# Reading an antibody interface with XisI

The starting design is an antibody Fv that sits against the XisI protein of Cyanophyceae mainly through its three heavy-chain loops.

Target: MDRLEQYRTEICTVFNQYLKDLPSKEQNETIAICDEKTDNYLLMNVGWNGYQRQHGIFFHLRIIEEKIHIEWNGTEEIVENLIEQGIPESAFIPAFRHPDFRAELAIV

Starting design: VH: QVQLVQSGAEVKKPGASVKVSCKASGYTISVGHIQWVRQAPGQGLEWMGEILLMFGLIEYTENFKDRVTMTRDTSTSTVYMELSSLRSEDTAVYYCARESNGFQHFRMLDVWGQGTLVTVSS VL: DIQMTQSPSSLSASVGDRVTITCGASENVDNYLNWYQQKPGKAPKLLIYGALNLEDGVPSRFSGSGSGTDFTLTISSLQPEDFATYYCQNALGHPWTFGQGTKVEIK

Folding the sequences together gives this model.
């Protein structure tokens, strides 16, 4: 299995396990969306908290040039579990930060 | 349960340095930010800066950038904040806090350390 | 930097009272505004994020409202455990800034 196929498989496996481990909420549903055609992997909430609408994406990964871009990280469990399954930390890009701020600042 | 446990209280003289530790328990790796916030006695909260733990990315406020250093040890899930050239007005409780992210790009501090009192006196 | 101004600085109230605390931002922060509760000798505790959203485990008597520059925290029926200091926080961008705090005391 090449690296791209490994990432796709591991992400969706970890998503499915995450959903299995979630506490059940009667008015709220968590949905996983795995789209290998565009390499977009999403978790979203759909439901209600009382009368307040709960609707939105809270986690988003993209695979770009064999790197896993963290577009939004609303739950650290997913990335932690991917690393535990053998994906190296170097594979991840903090894409939720502006590109100019994705490396440690060097003191000149 | 995710917890942040900070090092104990410290008494320092003006001009010295202090290094406060903040150890995460209940998880081994964090890809979110750890924030540092201080509170002088009887005063409000002042943000000092952040470290993005897994990536080692750091930002300090302008007020502290010349005196503060934040580092990490990913093997122990620990972050450190070191403040140098201490003054009496640096007497405060220093908190670390975990940033949690939500839908619509919300950012919030959902887990706080117990705080570390640093007293700067002659 | 975005300055956050809370009103009032302190208030006295009785158990069962409706309490309202306001927070004004010097610039538009949309809905990127958090509220924290802090009891003496304790770390702050997140109550509300994104102006409106109640954190898990926070009682429903707490609510947030507002957007832009004007925000309100409401406690519909004050309980003994709610006597604390409350802080709003700009969460739009760095630097993160906090209001000066509102102390809610027993009357």

Binder residues carry H: for the heavy chain or L: for the light, and target residues have no prefix. Numbering is sequential along each chain.

CDR-H1 lies against the target helix bearing E76, V79 and I83. CDR-H2 sets H:F55 against the nonpolar I70, F92 and P94, while CDR-H3 gathers around W72. Every structure and binding outcome here is a prediction from modeled complexes, not a measurement. Each candidate is built on the running best and compared with it.

## CDR-H2 and the patch around F92

Is H:F55Y/H:G56H expected to be affinity-enhancing or affinity-reducing?

Result: Expected to be reducing. H:F55 originally rests on the nonpolar patch, and H:G56 grazes E104. The replacements add a hydroxyl and bulk, but the candidate cannot be placed reliably, so the cause stays open.

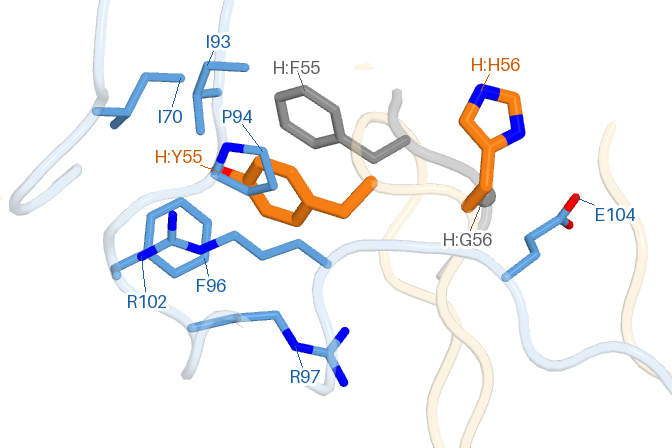
H:F55Y/H:G56H laid onto the earlier pose near I70, P94 and E104, with old side chains gray, new ones orange and target residues blue. Throughout, dashed lines are the polar contacts of just the one model drawn; the discussion ignores those that don't recur across predictions.

What's H:M54S/H:R98K likely to do to binding?

Result: Likely diminish it. H:M54 lies against I83, E89 and F92, while H:R98 only brushes E76. Serine may be too short to cover methionine's surface, though there is no dependable pose to confirm it.

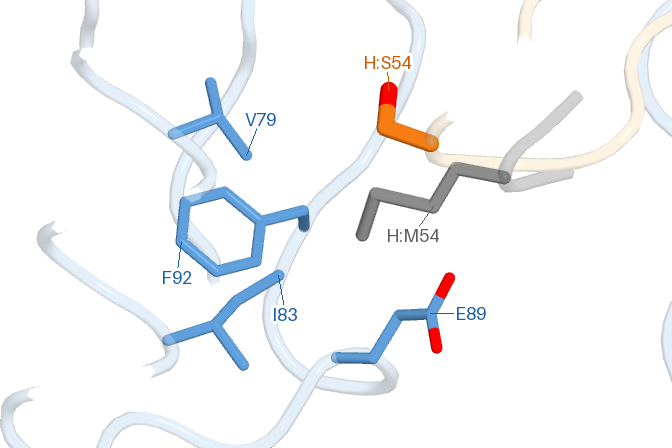
H:M54S beside V79, I83, E89 and F92.

Does H:G32S/H:F55W weaken or strengthen predicted binding?

Result: Strengthens, and this becomes the running best. H:S32 keeps the backbone hydrogen bond to E76 and adds one from its side chain. H:W55 keeps phenylalanine's partners, reaches L105 and hydrogen-bonds to the backbone of F92, which an indole NH can do and a phenyl ring cannot. Either replacement could supply the gain.

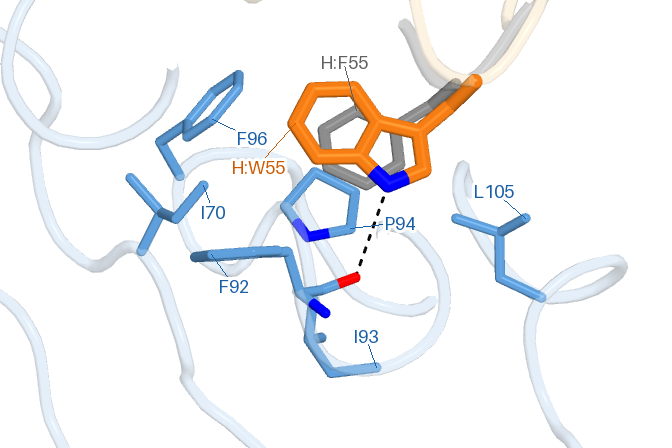
H:F55W among I70, F92, P94 and L105.

## The acidic helix, W72 and R97

Is H:S30R/H:M54L/H:N101H/H:F103P expected to enhance affinity or reduce it?

Result: Expected to enhance it, and all four carry forward. H:R30 trades serine's hydrogen bond to E76 for salt bridges with E80 and E89, a natural match of charges. H:H101 stays on W72 and gains F96, giving up a bond to the N73 backbone, and H:P103 meets F58 instead of G56. These gains seem to outweigh the losses: H:L54 retains only E89 here, and the H:S32 side chain lets go of E76.

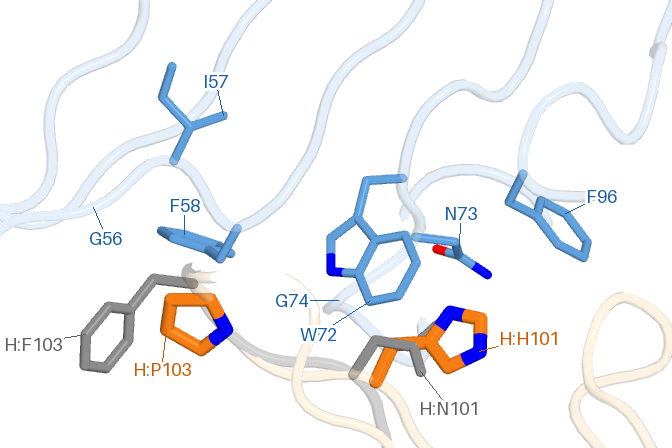
H:N101H/H:F103P near G56, F58, W72 and F96.

What's H:T28S/H:H33V/H:R107P/L:H94L likely to do to binding?

Result: Likely enhance it, so the set is kept. H:V33 holds F96 but releases R97, while L:L94 reaches R97 and F101, where histidine had no lasting contact. H:P107 settles against W72, which arginine only skimmed, and H:S28 stays peripheral. Better nonpolar coverage of the target's aromatic rings is a plausible shared reason.

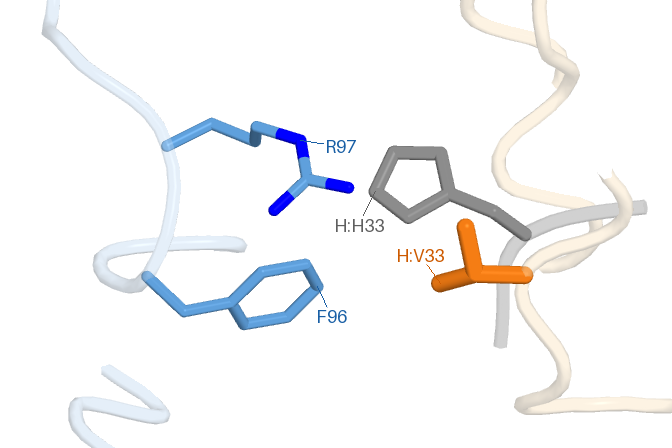
H:H33V beside F96 and R97.

Does H:S28R/H:V33W/H:E50D/H:H101Y weaken or strengthen modeled binding?

Result: Weakens, by a wide margin. In the running best, H:S28 grazes the helix, H:V33 touches F96, H:E50 pairs with R97, and H:H101 fits against W72, N73 and F96. Larger rings might crowd F96 and a shorter acid might miss R97, but with no trustworthy pose these remain guesses.

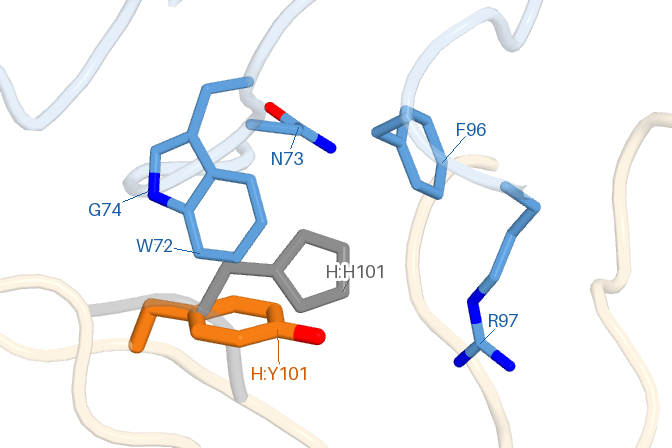
H:H101Y with W72, N73, F96 and R97.

Should we expect H:S28G/H:S32P to enhance or reduce affinity?

Result: Expected to reduce it. H:G28 remains as marginal as serine, whereas H:P32 loses even a light touch on E76. H:V31 also leaves E76 and H:H101 leaves N73, although H:R98 gains a salt bridge to E76. Proline has no backbone NH and restricts the chain, so it may disturb this loop.

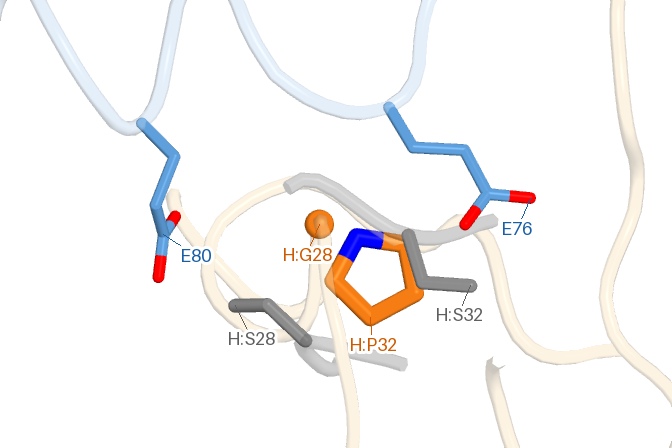
H:S28G/H:S32P near E76 and E80.

What's H:G102A/H:P107I likely to do to binding?

Result: Likely enhance it, and both join the running best. Where glycine only brushed G74, H:A102 makes a backbone hydrogen bond to W72, as H:H101 gives up its own. H:I107 maintains contact with W72, and H:P103 now lies against G56, I57 and F58. The pair appears to reseat CDR-H3, showing how a replacement can act through its neighbors.

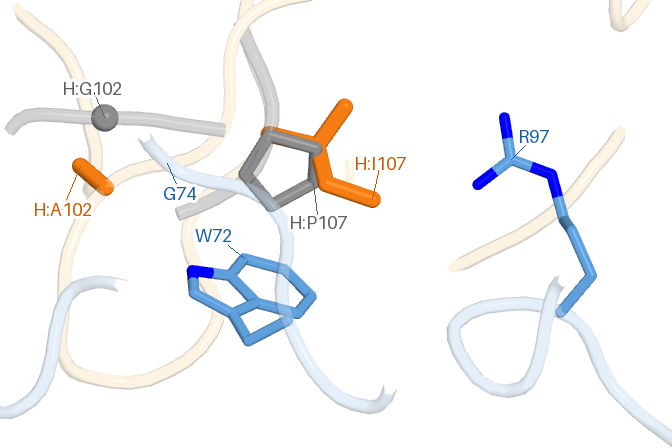
H:G102A/H:P107I with W72, G74 and R97.

Does H:E99D/H:P103Y weaken or strengthen computed binding?

Result: Weakens. H:D99 preserves the salt bridge to R97, but H:Y103 abandons G56, I57 and F58 for a glancing contact with W72. H:A102 also loses its backbone bond. The contacts point more toward the tyrosine, suggesting that compact proline suits this turn better than an aromatic ring.

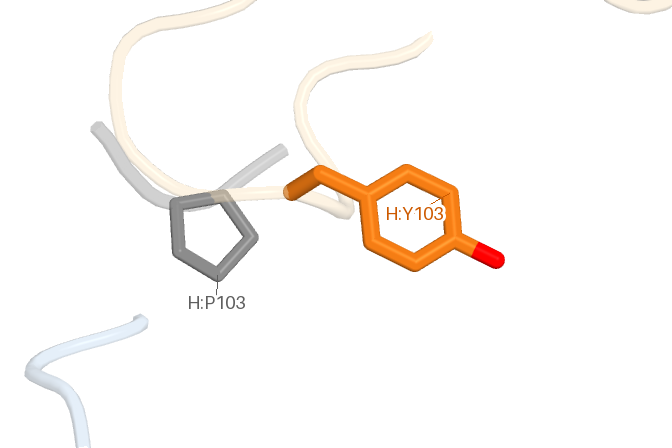
H:P103Y, with the old binder laid onto the new pose and no target residue close enough to draw.

## The nonpolar patch and its flanks

Is H:S32A/H:W55T expected to be affinity-enhancing or affinity-reducing?

Result: Expected to be strongly reducing. H:S32 again hydrogen-bonds to E76 in the running best, and alanine has no hydroxyl to do so. H:W55 spans I70, F92, I93, P94, F96 and L105, but threonine reaches only P94 and loses the bond to the F92 backbone. Uncovering so much nonpolar surface probably explains much of the drop.

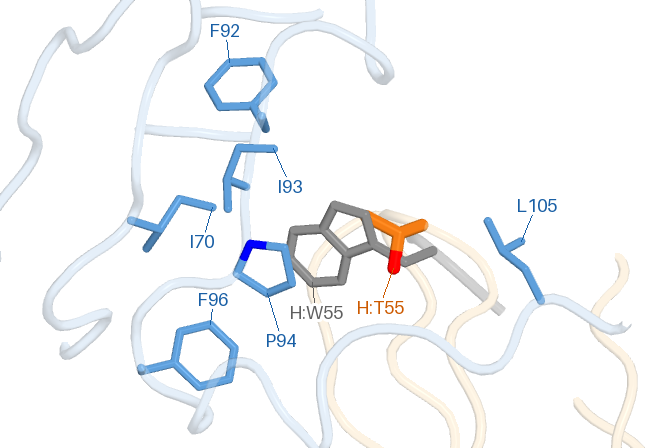
H:W55T among I70, F92, P94, F96 and L105.

What's H:S28R/H:E50Q/H:F106W/H:I107V likely to do to binding?

Result: Likely diminish it greatly. H:R28 exchanges a hydrogen bond to E80 for one to N81 and a salt bridge with E84. H:W106 still only skims W72, and H:V107 still rests on it. Neutral H:Q50, however, turns the salt bridge with R97 into a hydrogen bond. That lost charge is a reasonable suspect, though it is not isolated.

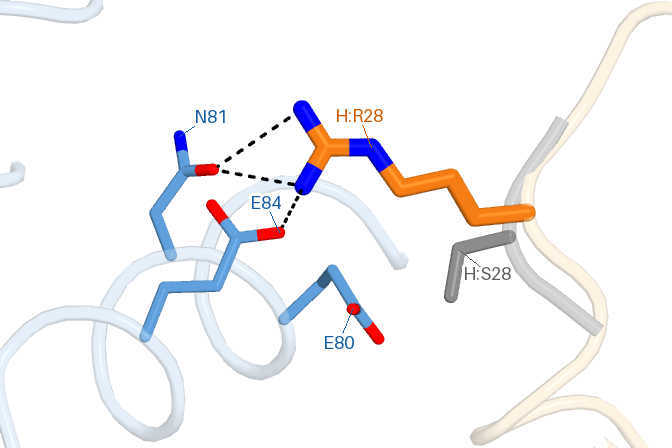
H:S28R beside E80, N81 and E84.

Does H:S28T/H:W55F/H:H101N/H:F106V weaken or strengthen predicted binding?

Result: Weakens, and sharply. H:F55 loses I70 and the bond to the F92 backbone, H:N101 loses F96, and H:T28 touches E80 without hydrogen-bonding to it. H:V106 stays marginal, while H:P103 slips from G56 and I57. Losses across all the heavy-chain loops may be adding up.

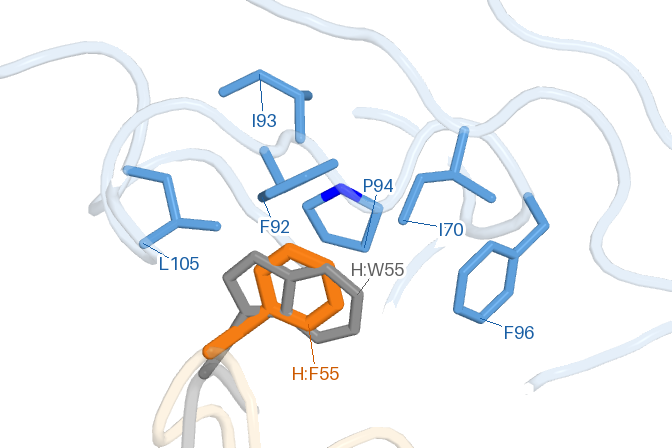
H:W55F with I70, F92, P94 and F96.

## The light chain and the neighboring heavy loops

Is L:Y32K/L:G93T expected to enhance affinity or reduce it?

Result: Expected to enhance it, giving a new running best. Neither position holds a lasting contact with the target before or after, so the contacts do not explain the gain.

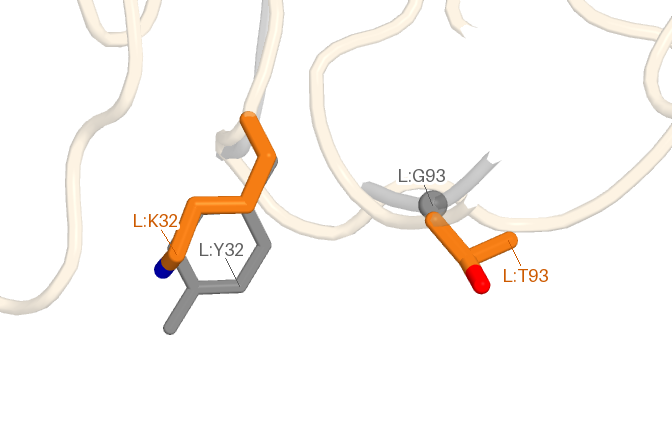
L:Y32K/L:G93T, with no target residue near enough to draw.

What's H:S32P/H:L52D/H:F106N/L:L94S likely to do to binding?

Result: Likely diminish it severely. H:P32 loses the hydrogen bond to E76, H:D52 leaves P94 and F96 and scarcely reaches R97, and L:S94 releases F101. H:N106 remains at the fringe of W72. Swapping leucines for small polar residues plausibly strips useful nonpolar cover, and new contacts from H:L57 and L:N53 do not make up the difference.

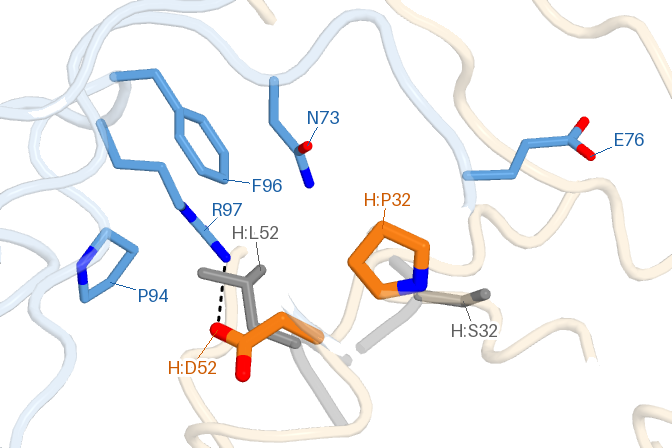
H:S32P/H:L52D near E76, P94, F96 and R97.

Does H:R30H/H:S32V/H:W55F/H:A102F weaken or strengthen modeled binding?

Result: Weakens it greatly. H:H30 offers E80 and E89 hydrogen bonds in place of salt bridges, and H:V32 loses E76. H:F55 gives up I70, L105 and the bond to F92, while H:F102 leans on G74 instead of bonding to W72. With so many polar links weakened or removed, no single replacement can take the blame.

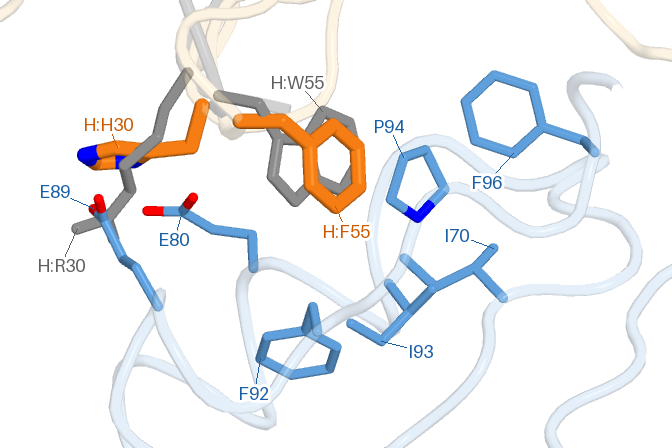
H:R30H/H:W55F with I70, E80, E89 and F92.

Is H:F106N/L:A91T expected to be affinity-enhancing or affinity-reducing?

Result: Expected to be neither, so the running best stands. H:N106 grazes W72 just as phenylalanine does, and neither L:A91 nor L:T91 engages the target. This suggests that the earlier drop involving H:F106N comes from the replacements accompanying it.

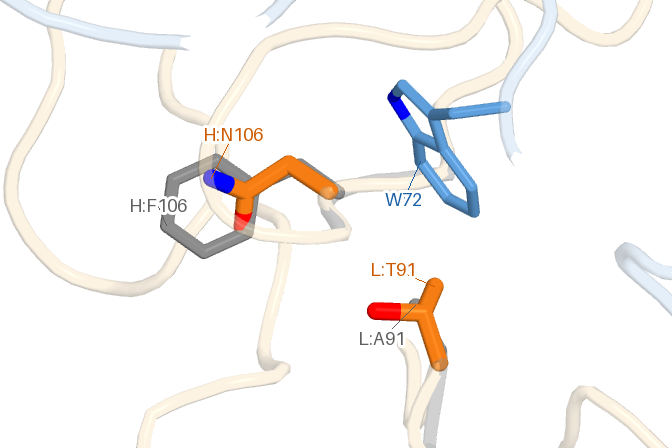
H:F106N/L:A91T with W72.

What's H:M108V/H:D110Q likely to do to binding?

Result: Likely next to nothing, and the pair is not kept. Neither position has a stable target partner in either form. Elsewhere H:S28 loses E80 and H:P103 loses G56, which hints that those particular contacts are dispensable.

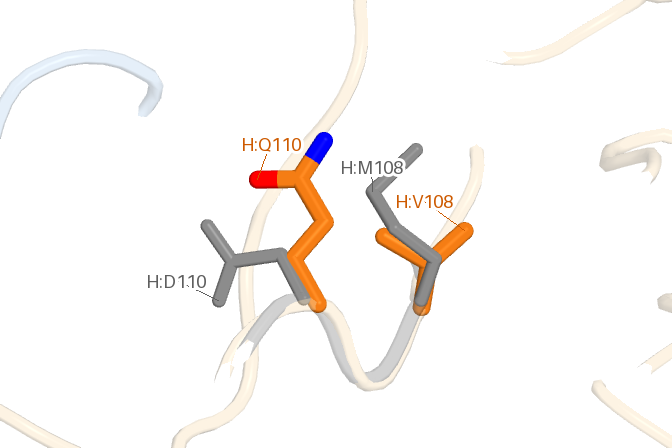
H:M108V/H:D110Q, with no target residue within drawing distance.

Does H:V31Y/L:L94V weaken or strengthen predicted binding?

Result: Weakens. H:Y31 keeps V79 but loses E76, and L:V94 still meets F101. Tyrosine may fit the helix less neatly than valine, or the shorter L:V94 may cover F101 less well; this candidate cannot separate the two.

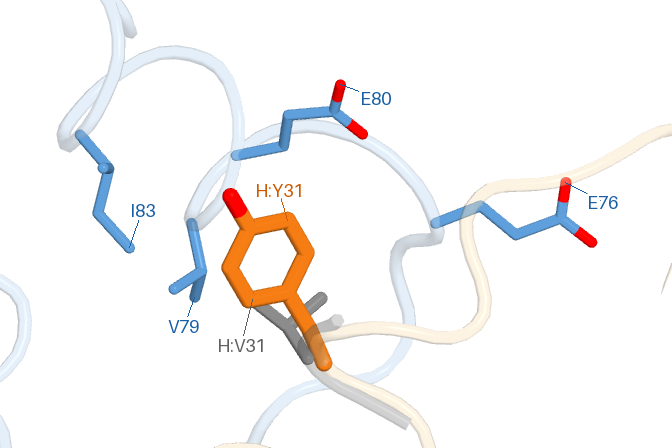
H:V31Y beside E76, V79, E80 and I83.

## The whole interface

The overall best is the candidate that adds L:Y32K/L:G93T to the replacements kept before it. It is predicted to bind far better than the start, and its interface is modeled with confidence.

Final design: VH: QVQLVQSGAEVKKPGASVKVSCKASGYSIRVSVIQWVRQAPGQGLEWMGEILLLWGLIEYTENFKDRVTMTRDTSTSTVYMELSSLRSEDTAVYYCARESHAPQHFIMLDVWGQGTLVTVSS VL: DIQMTQSPSSLSASVGDRVTITCGASENVDNKLNWYQQKPGKAPKLLIYGALNLEDGVPSRFSGSGSGTDFTLTISSLQPEDFATYYCQNALTLPWTFGQGTKVEIK

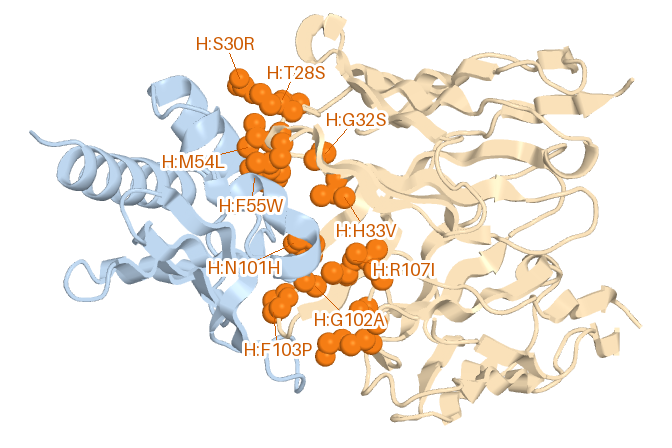
The final complex, with the target pale blue, the binder pale orange and side chains that differ from the start as orange spheres.

What, then, does XisI want from a binder? On the patch around F92 and P94, the predictions favor a large ring that also donates a hydrogen bond, H:W55, surrounded by H:L52, H:L54 and H:L57. Along the acidic helix, they favor positive H:R30 for E80 and E89, with compact H:V31 and the small hydroxyl of H:S32 at E76. R97 is met by the acids H:E50 and H:E99, while nonpolar H:V33 and L:L94 cover F96 and F101. Around W72, the favored arrangement combines the H:H101 ring, small H:A102 and aliphatic H:I107, with H:P103 against the strand bearing F58.

The predictions disfavor candidates that shrink H:W55, replace H:S32, make H:L52 or L:L94 polar, neutralize H:R30 or H:E50, or put bulky rings at H:V31, H:V33, H:A102 or H:P103. Because every candidate changes several residues together, each of these preferences is an inference from combinations.